Client: The target is the bacterial protein TonB: MKALKVLLVFGFTYLLSGSLFSADKGYLEDGTTVVEVARVSFPAPEFPRRALRLGVEGTVRLEFDIAADGSVLDPYVVESNPPGVFDRNAIKAVRKALYEPPTYNGASVKVNNVQIDLTFKLD

The starting nanobody, numbered sequentially along its chain, is: QVQLVETGGGLVQAGGSLRLSCVASGGTDRISILGWFRQAPGKERDFVAGIIPVFDAIYYQDSVKGRFTISRDNAKNTVYLQMNSLKPEDTAVYYCKAYVEDSDDPDGVYDVWGRGTLVTVSS

Modelled complex:
């Protein structure tokens, strides 16, 4: 699809022209060696309908592991504000996130304890 | 619900070639990552190669780049691993793996592993 491929190229250029893109990070099994991980796909979380109607915004901090094939393992909410409002939608989104298979010194690795913040904002 | 069956393993001399096949059945449209891991004797299971179907994005561990090729036949729900220029260190049980969105829980995902197929590369 020519139009879809143009949008993907534009999206890639969008990353180059936007704000500084913080890499997601985690650790090797030693708990101290930092490994950067790159997102391939991260679906936008669904906004909860009641929060949308009430105009409520918030944040969720998630922690999870990334398997050597780039799949997400064992996500959970570390903290959220307001508590409980966005948690389920944040977990749903991260379960469907896909990462480039992580590497360290040329070897495929599992990456542990990746933390990210998801922000739920209204336009 | 998704099931994976590997075939094509065997004994081959160094420098030789093998093609592994993995046939997927049951809900294959929900597979987010499909690929290969291997486990050498006394070692942990290592990532070898993977595909993210929606983007047709392909990844290889560095030690197999240029020698191994992963590919799909969507009509047959089959992923292949063409292994060329085989070395004794490629000796392992090769596992097909899928990362799958759960049809019974649209917020959930699960891993599926095949039973494995043994590849032995003699020097």
């Amino acid at each position: 699809m020519k139009a879809l491929k143009v949008l993907l190229v534009f999206g890639f250029t969008y990353l180059l022209s936007g704000s500084l893109f913080s890499a997601d990070k985690g650790y090797l099994e030693d708990g101290t060696t930092v490994v950067e991980v790159a997102r391939v796909s991260f679906p936008a979380p669904e906004f909860p309908r009641r929060a949308l109607r009430l105009g409520v915004e918030g944040t969720v901090r998630l922690e999870f592991d990334i398997a050597a094939d780039g799949s997400v393992l064992d996500p959970y909410v570390v903290e959220s504000n307001p508590p409980g409002v966005f948690d389920r939608n944040a977990i749903k989104a991260v379960r469907k996130a896909l990462y480039e298979p992580p590497t360290y010194n040329g070897a495929s690795v599992k990456v542990n304890n990746v933390q990210i913040d998801l922000t739920f904002k209204l336009d | 619900q998704v099931q994976l069956v590997e075939t094509g393993g065997g004994l081959v001399q160094a420098g030789g070639s093998l093609r592994l096949s993995c046939v997927a059945s049951g809900g294959t449209d929900r597979i987010s990552i499909l690929g290969w891991f291997r486990q050498a004797p006394g070692k942990e299971r290592d990532f070898v190669a993977g595909i993210i179907p929606v983007f047709d994005a392909i990844y290889y561990q560095d030690s197999v780049k240029g020698r191994f090729t992963i590919s799909r036949d969507n009509a047959k729900n089959t992923v292949y691993l063409q292994m060329n220029s085989l070395k004794p260190e490629d000796t392992a049980v090769y596992y097909c793996k899928a990362y799958v969105e759960d049809s019974d829980d649209p917020d959930g995902v699960y891993d599926v592993w095949g039973r494995g197929t043994l590849v032995t590369v003699s020097s």

Consultant: Every structure and binding outcome here comes from computation rather than experiment.

Client: Take I33N/I52Y/Y99N/D107Y. The binder's I33 (CDR1), I52 (CDR2) and Y99 (CDR3) all touch TonB's L98, while its D107 (CDR3) forms salt bridges with TonB's R88 and K92. With only these differences, would binding remain the same?

Consultant: No, it is predicted to fall sharply, and no reliable bound arrangement emerges. Disturbed packing and lost charge pairing could both contribute, but no single edit can be blamed.

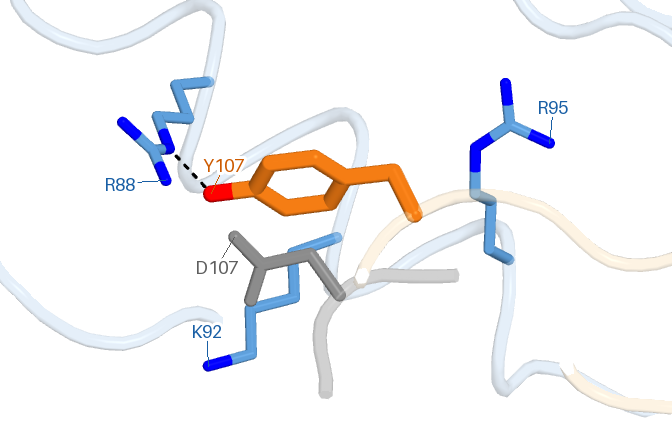
D107Y near TonB's R88, K92 and R95, with the old side chain gray, the new one orange and target residues blue. These views use one predicted model apiece and draw its polar contacts as dashes; only those that persist from model to model count as bonds in the text.

Client: In I52W/Y59R/Y99M/P106Q, two further binder positions change: Y59 in CDR2, lying against TonB's E100 and P101, and P106 in CDR3, with a backbone hydrogen bond to TonB's K96. Could this variant weaken the interaction?

Consultant: Yes, it likely weakens it greatly. The prediction finds no convincing complex, and the edits' effects cannot be separated.

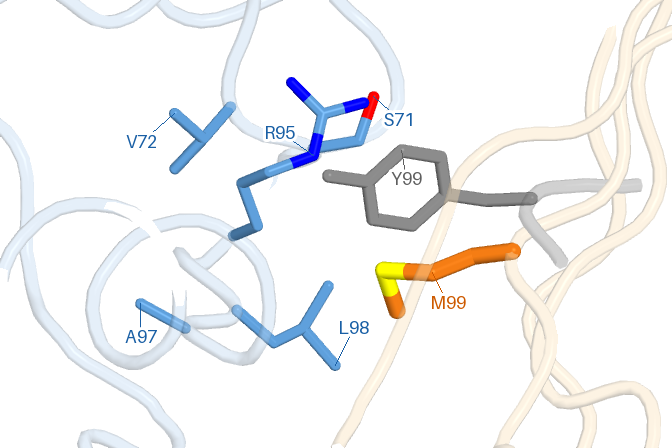
Y99M beside TonB's S71, V72, R95 and L98.

Client: The binder's Y99 rests against TonB's S71 and L98 and hydrogen-bonds to the backbone of its V72 and R95. What's the verdict on Y99K alone?

Consultant: Unfavorable: much weaker predicted binding, with no dependable placement on TonB. Lysine's flexible chain and single amino tip may be unable to reproduce those backbone hydrogen bonds.

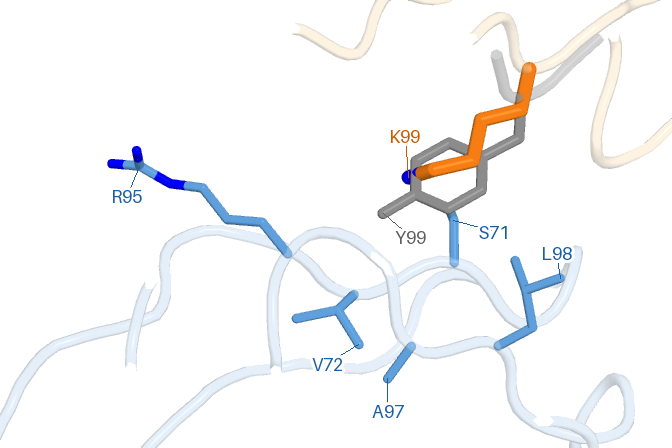
Y99K beside TonB's S71, V72, R95 and L98.

Client: Does Y59P, replacing the binder's ring against TonB's E100 and P101, reduce affinity?

Consultant: Yes, predicted affinity drops steeply, and the binding geometry becomes uncertain. Proline probably cannot cover that loop as tyrosine does, and may also distort the binder's backbone.

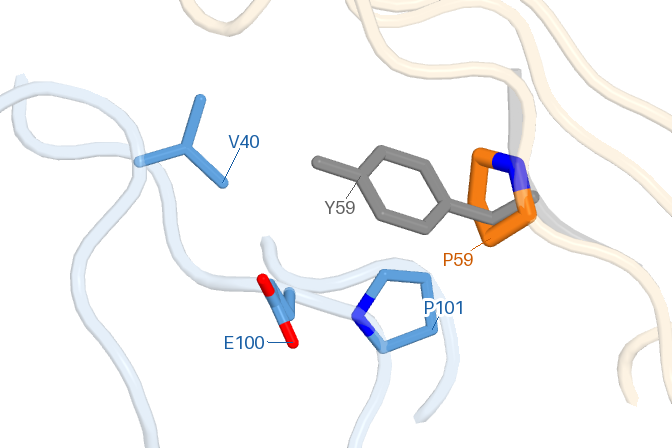
Y59P laid onto the earlier design's pose, near TonB's V40, E100 and P101.

Client: The binder's I33 nestles against TonB's D69, G70, S71 and L98. What's the likely effect of I33Y?

Consultant: Likely a large loss in binding, with no credible docking predicted. The spot may be too tight for an aromatic ring.

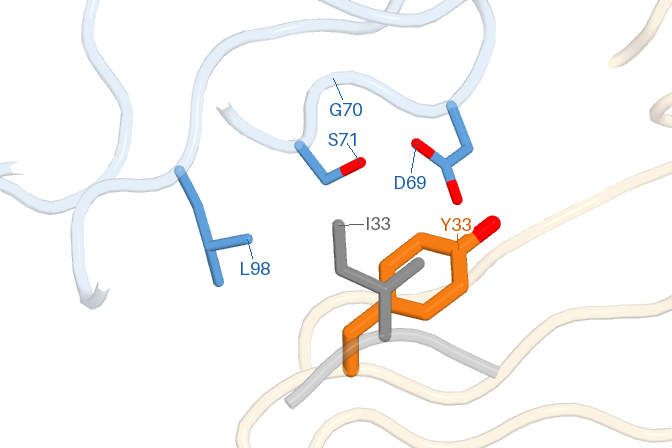
I33Y among TonB's D69, G70, S71 and L98.

Client: I33N/Y59D/Y99M/P106M replaces binder residues touching TonB's S71, L98, E100 and K96, among others. True or false: it strengthens binding.

Consultant: False; predicted binding gets far weaker, without a trustworthy complex. Aspartate might repel TonB's E100, but that is one possibility among several. The starting nanobody remains the best design so far.

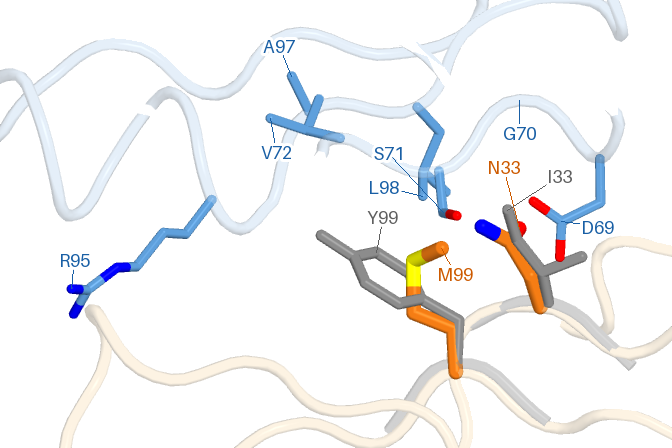
Y99M and I33N laid onto the earlier design's pose, near TonB's D69, S71, R95 and L98.

Client: The binder's S32, in CDR1, touches TonB's L98. If S32L were the only difference, would binding remain the same?

Consultant: No, it is predicted to increase, so S32L is carried forward. Leucine still meets L98, and the binder's E101 gains a salt bridge with TonB's K96. A larger hydrophobic side chain probably covers L98 better than serine.

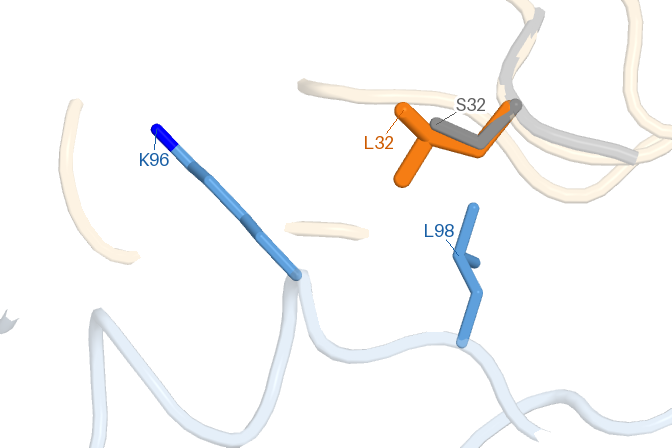
S32L near TonB's K96 and L98.

Client: The binder's V54, in CDR2, makes no lasting contact with TonB. Could V54K weaken the interaction?

Consultant: Unlikely; it should strengthen it, according to the prediction, and it joins S32L in the best design so far. Lysine makes no lasting contact either, so the contacts don't explain the gain.

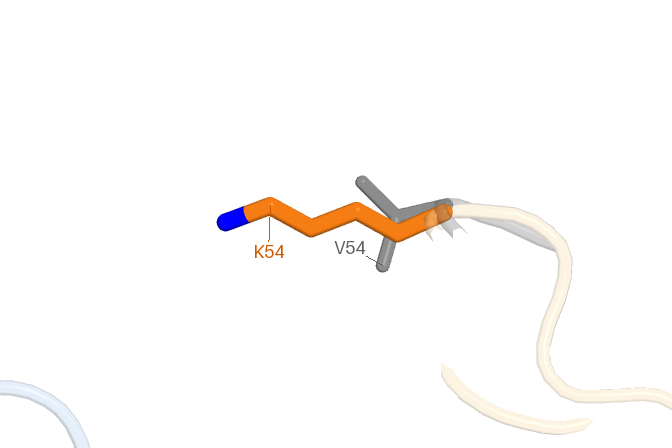
V54K, with no target residue close enough to be drawn.

Client: The binder's V100, in CDR3, also lacks a regular partner on TonB. What's the verdict on V100A?

Consultant: Indifferent: no real change in predicted binding, so valine stays. Alanine likewise has no partner, suggesting that the trimmed atoms add little to the interface.

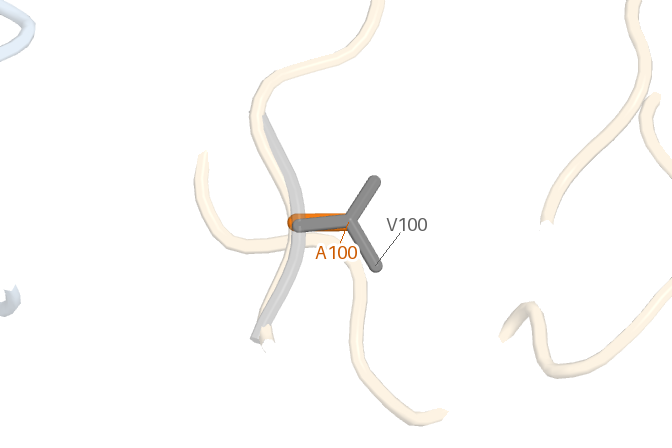
V100A, with no target residue near enough to show.

Client: The binder's F55, in CDR2, leans on TonB's V40 and S41. Does F55P reduce affinity?

Consultant: No, it leaves predicted affinity about as is, and is not adopted. Proline keeps V40 but loses S41, so a small nonpolar contact seems sufficient here.

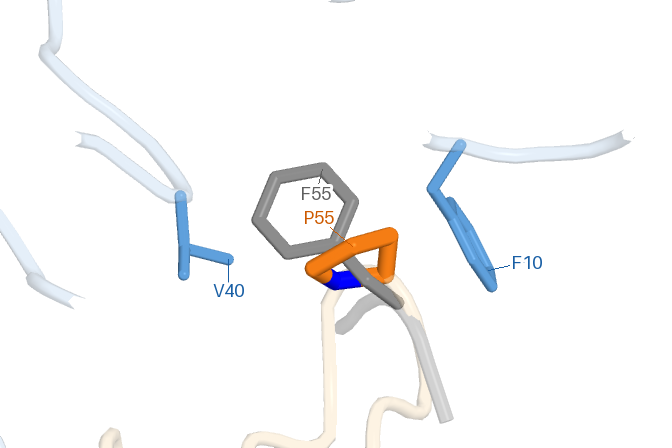
F55P near TonB's F10 and V40, with the old binder laid onto the new pose.

Client: What's the likely effect of P106E, at the binder residue whose backbone hydrogen-bonds to TonB's K96?

Consultant: Likely no real change in binding, so proline stays. Glutamate preserves that bond and adds a salt bridge with TonB's K92. The new pairing may only repay the cost of shedding water and loosening the loop.

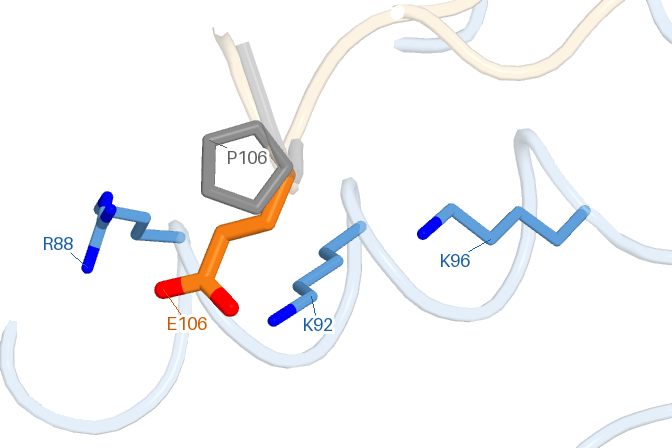
P106E near TonB's R88, K92 and K96.

Client: The binder's V109, in CDR3, sits against R95 on TonB's helix. True or false: V109W strengthens binding.

Consultant: False; modelled binding gets much weaker. The binder shifts, and tryptophan meets TonB's K96 instead. The binder's P106 loses its hydrogen bond to K96, and its D107 loses both packing and the salt bridge with TonB's K92. The double ring is probably too bulky for the original fit.

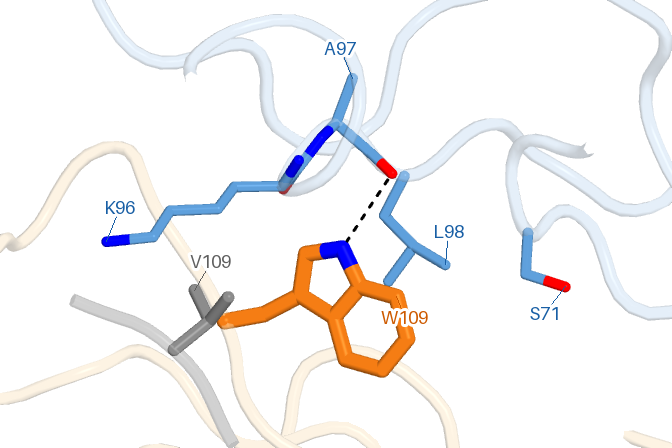
V109W near TonB's S71, K96 and L98, with the old binder laid onto the new pose.

Client: The binder's K97, in CDR3, touches and forms a salt bridge with TonB's D69, and hydrogen-bonds to its S71. With K97T as the only difference, would binding remain the same?

Consultant: No, it is predicted to decrease greatly. Threonine holds none of those contacts, and the binder's I33 slips off TonB's G70. This site appears to need lysine's reach and positive charge.

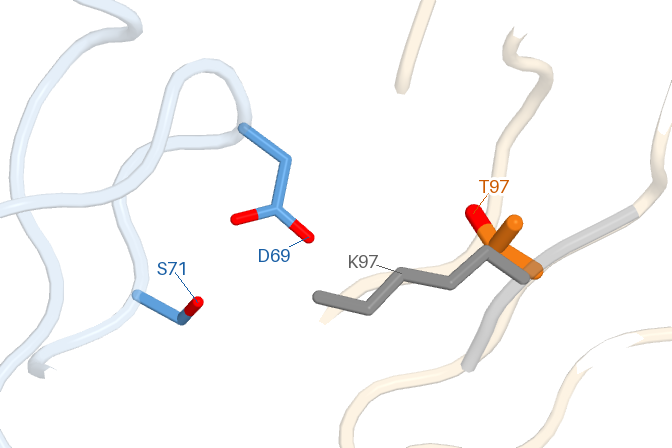
K97T near TonB's D69 and S71.

Client: Could V109F, again replacing the binder's valine against TonB's R95, weaken the interaction?

Consultant: Unlikely; predicted binding stays similar, and valine is retained. Phenylalanine touches both R95 and K96 of TonB. The binder's D105 and P106 gain contacts with TonB's R88, and P106 switches its backbone hydrogen bond from K96 to R95. Meanwhile the binder's Y99 loses its bond to TonB's V72, and its D107 stops packing against TonB's K92. The single ring seems to fit, with gains offsetting losses.

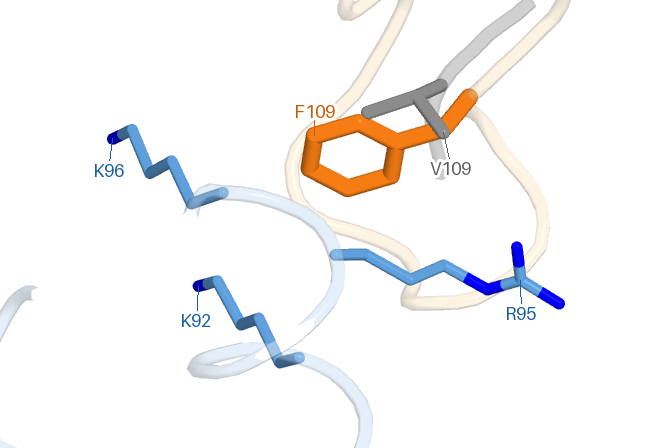
V109F beside TonB's K92, R95 and K96.

Client: What's the verdict on V109Q, a polar replacement for that same binder contact with TonB's R95?

Consultant: Unfavorable: weaker predicted binding. Glutamine still touches R95, but the binder's K97 loses its hydrogen bond to TonB's S71, while its E101 loses packing, and its P106 a hydrogen bond, with TonB's K96. A nonpolar side chain may steady CDR3 better against arginine's hydrocarbon stem.

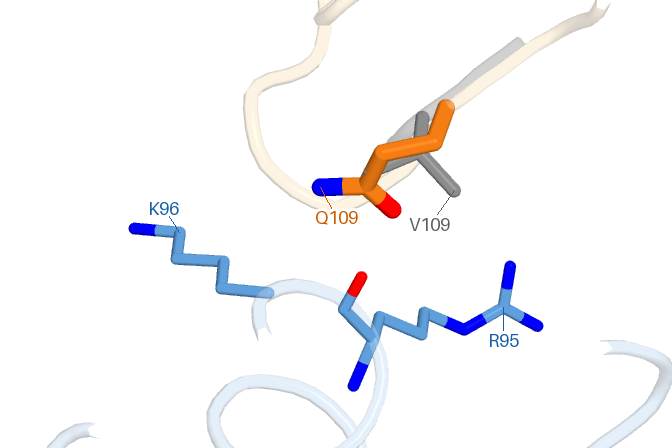
V109Q beside TonB's R95 and K96.

Client: Consider R30G/I33L/L34I/Y99R. The binder's R30 and L34, in CDR1, have no persistent target contacts. Its I33 touches TonB's D69, G70, S71 and L98, and its Y99 touches S71 and L98 while bonding to the V72 and R95 backbone. Does this variant reduce affinity?

Consultant: No, it raises predicted affinity, and all these edits enter the best design so far. The binder's G30 and I34 remain without partners, its L33 keeps everything except G70, and its R99 gives up L98 but keeps S71 and the backbone bonds. Its L32 now reaches TonB's K96, its D107 trades TonB's K92 for packing and a salt bridge with R95, and its P106 loses the bond to K96. Arginine's broad hydrogen-bonding head may manage what lysine apparently cannot, but no edit can be credited alone.

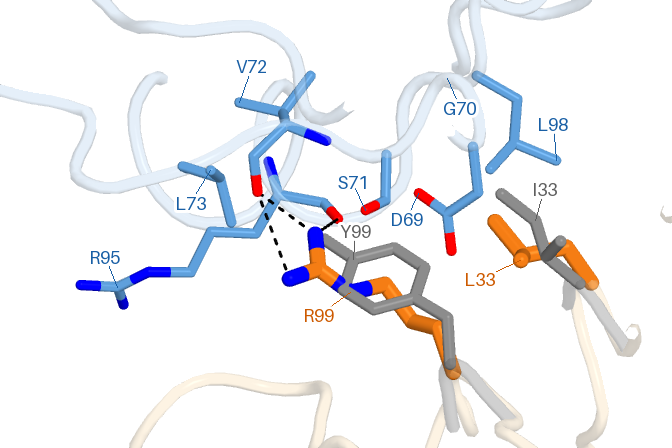
Y99R and I33L near TonB's D69, S71, V72, R95 and L98.

Client: What's the likely effect of D107L, now that the binder's D107 packs against and pairs with TonB's R95?

Consultant: Likely no real change in binding, so aspartate stays. Leucine loses the salt bridge but still lies against R95, where nonpolar contact may compensate.

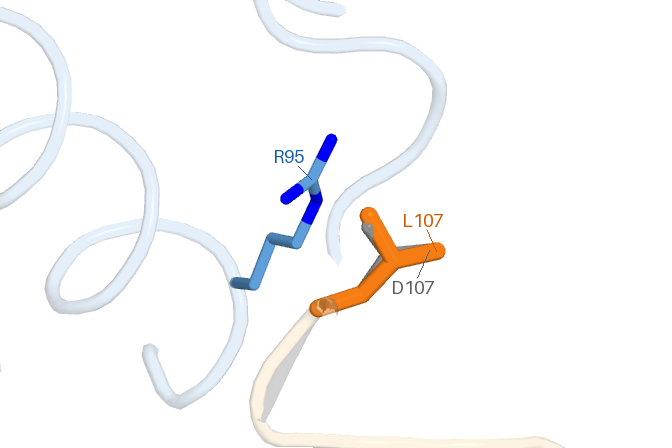
D107L beside TonB's R95.

Client: L32I/L33S/K97Y/R99K replaces the binder's leucines against TonB's L98, its lysine paired with TonB's D69, and its arginine bonded to TonB's backbone. True or false: this strengthens binding.

Consultant: False; predicted binding gets far weaker, with no well-defined complex. That fits the earlier losses from K97T and Y99K, though individual effects are unresolved here.

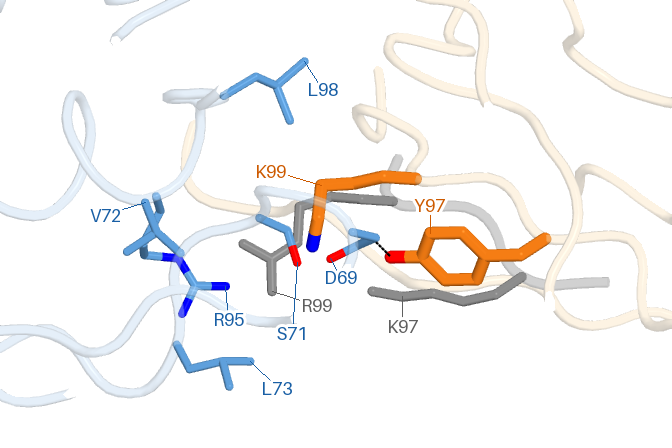
R99K and K97Y near TonB's D69, S71, V72 and R95.

Client: Which design is best overall?

Consultant: The one carrying R30G/S32L/I33L/L34I/V54K/Y99R, predicted to bind far better than the start, with a confidently modelled interface: QVQLVETGGGLVQAGGSLRLSCVASGGTDGILLIGWFRQAPGKERDFVAGIIPKFDAIYYQDSVKGRFTISRDNAKNTVYLQMNSLKPEDTAVYYCKARVEDSDDPDGVYDVWGRGTLVTVSS

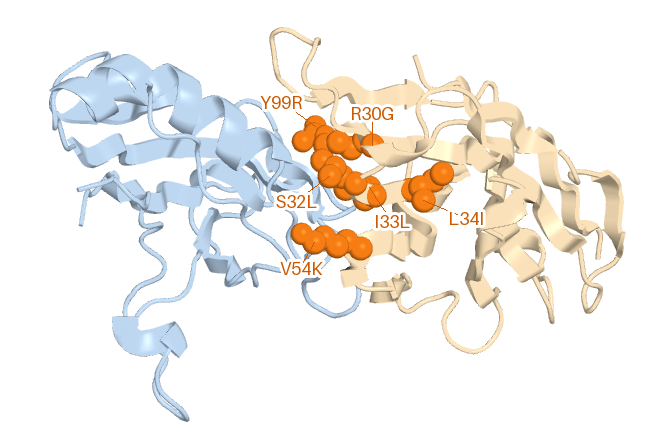
The whole final complex, with TonB pale blue, the binder pale orange and side chains that differ from the start as orange spheres.

Client: What does TonB want from a binder?

Consultant: The predictions favor lysine at binder position 97, reaching TonB's D69 and S71, and aliphatic side chains around TonB's L98: leucine at 32, leucine or isoleucine at 33, and the original isoleucine at 52. Binder position 99 should hydrogen-bond to TonB's V72 and R95 backbone, as tyrosine does, or arginine with its accompanying edits. They also favor tyrosine at 59 against TonB's E100 and P101, and valine or phenylalanine at 109 against its helix. The binder's framework F37, F47 and D62, and its E101, make contacts throughout the start and final designs but are untested.

Binder positions 55, 100, 106 and 107 tolerate the single replacements tried, and an extra salt bridge need not help. The predictions argue against tyrosine at 33, proline at 59, threonine at 97, lysine at 99, and tryptophan or glutamine at 109.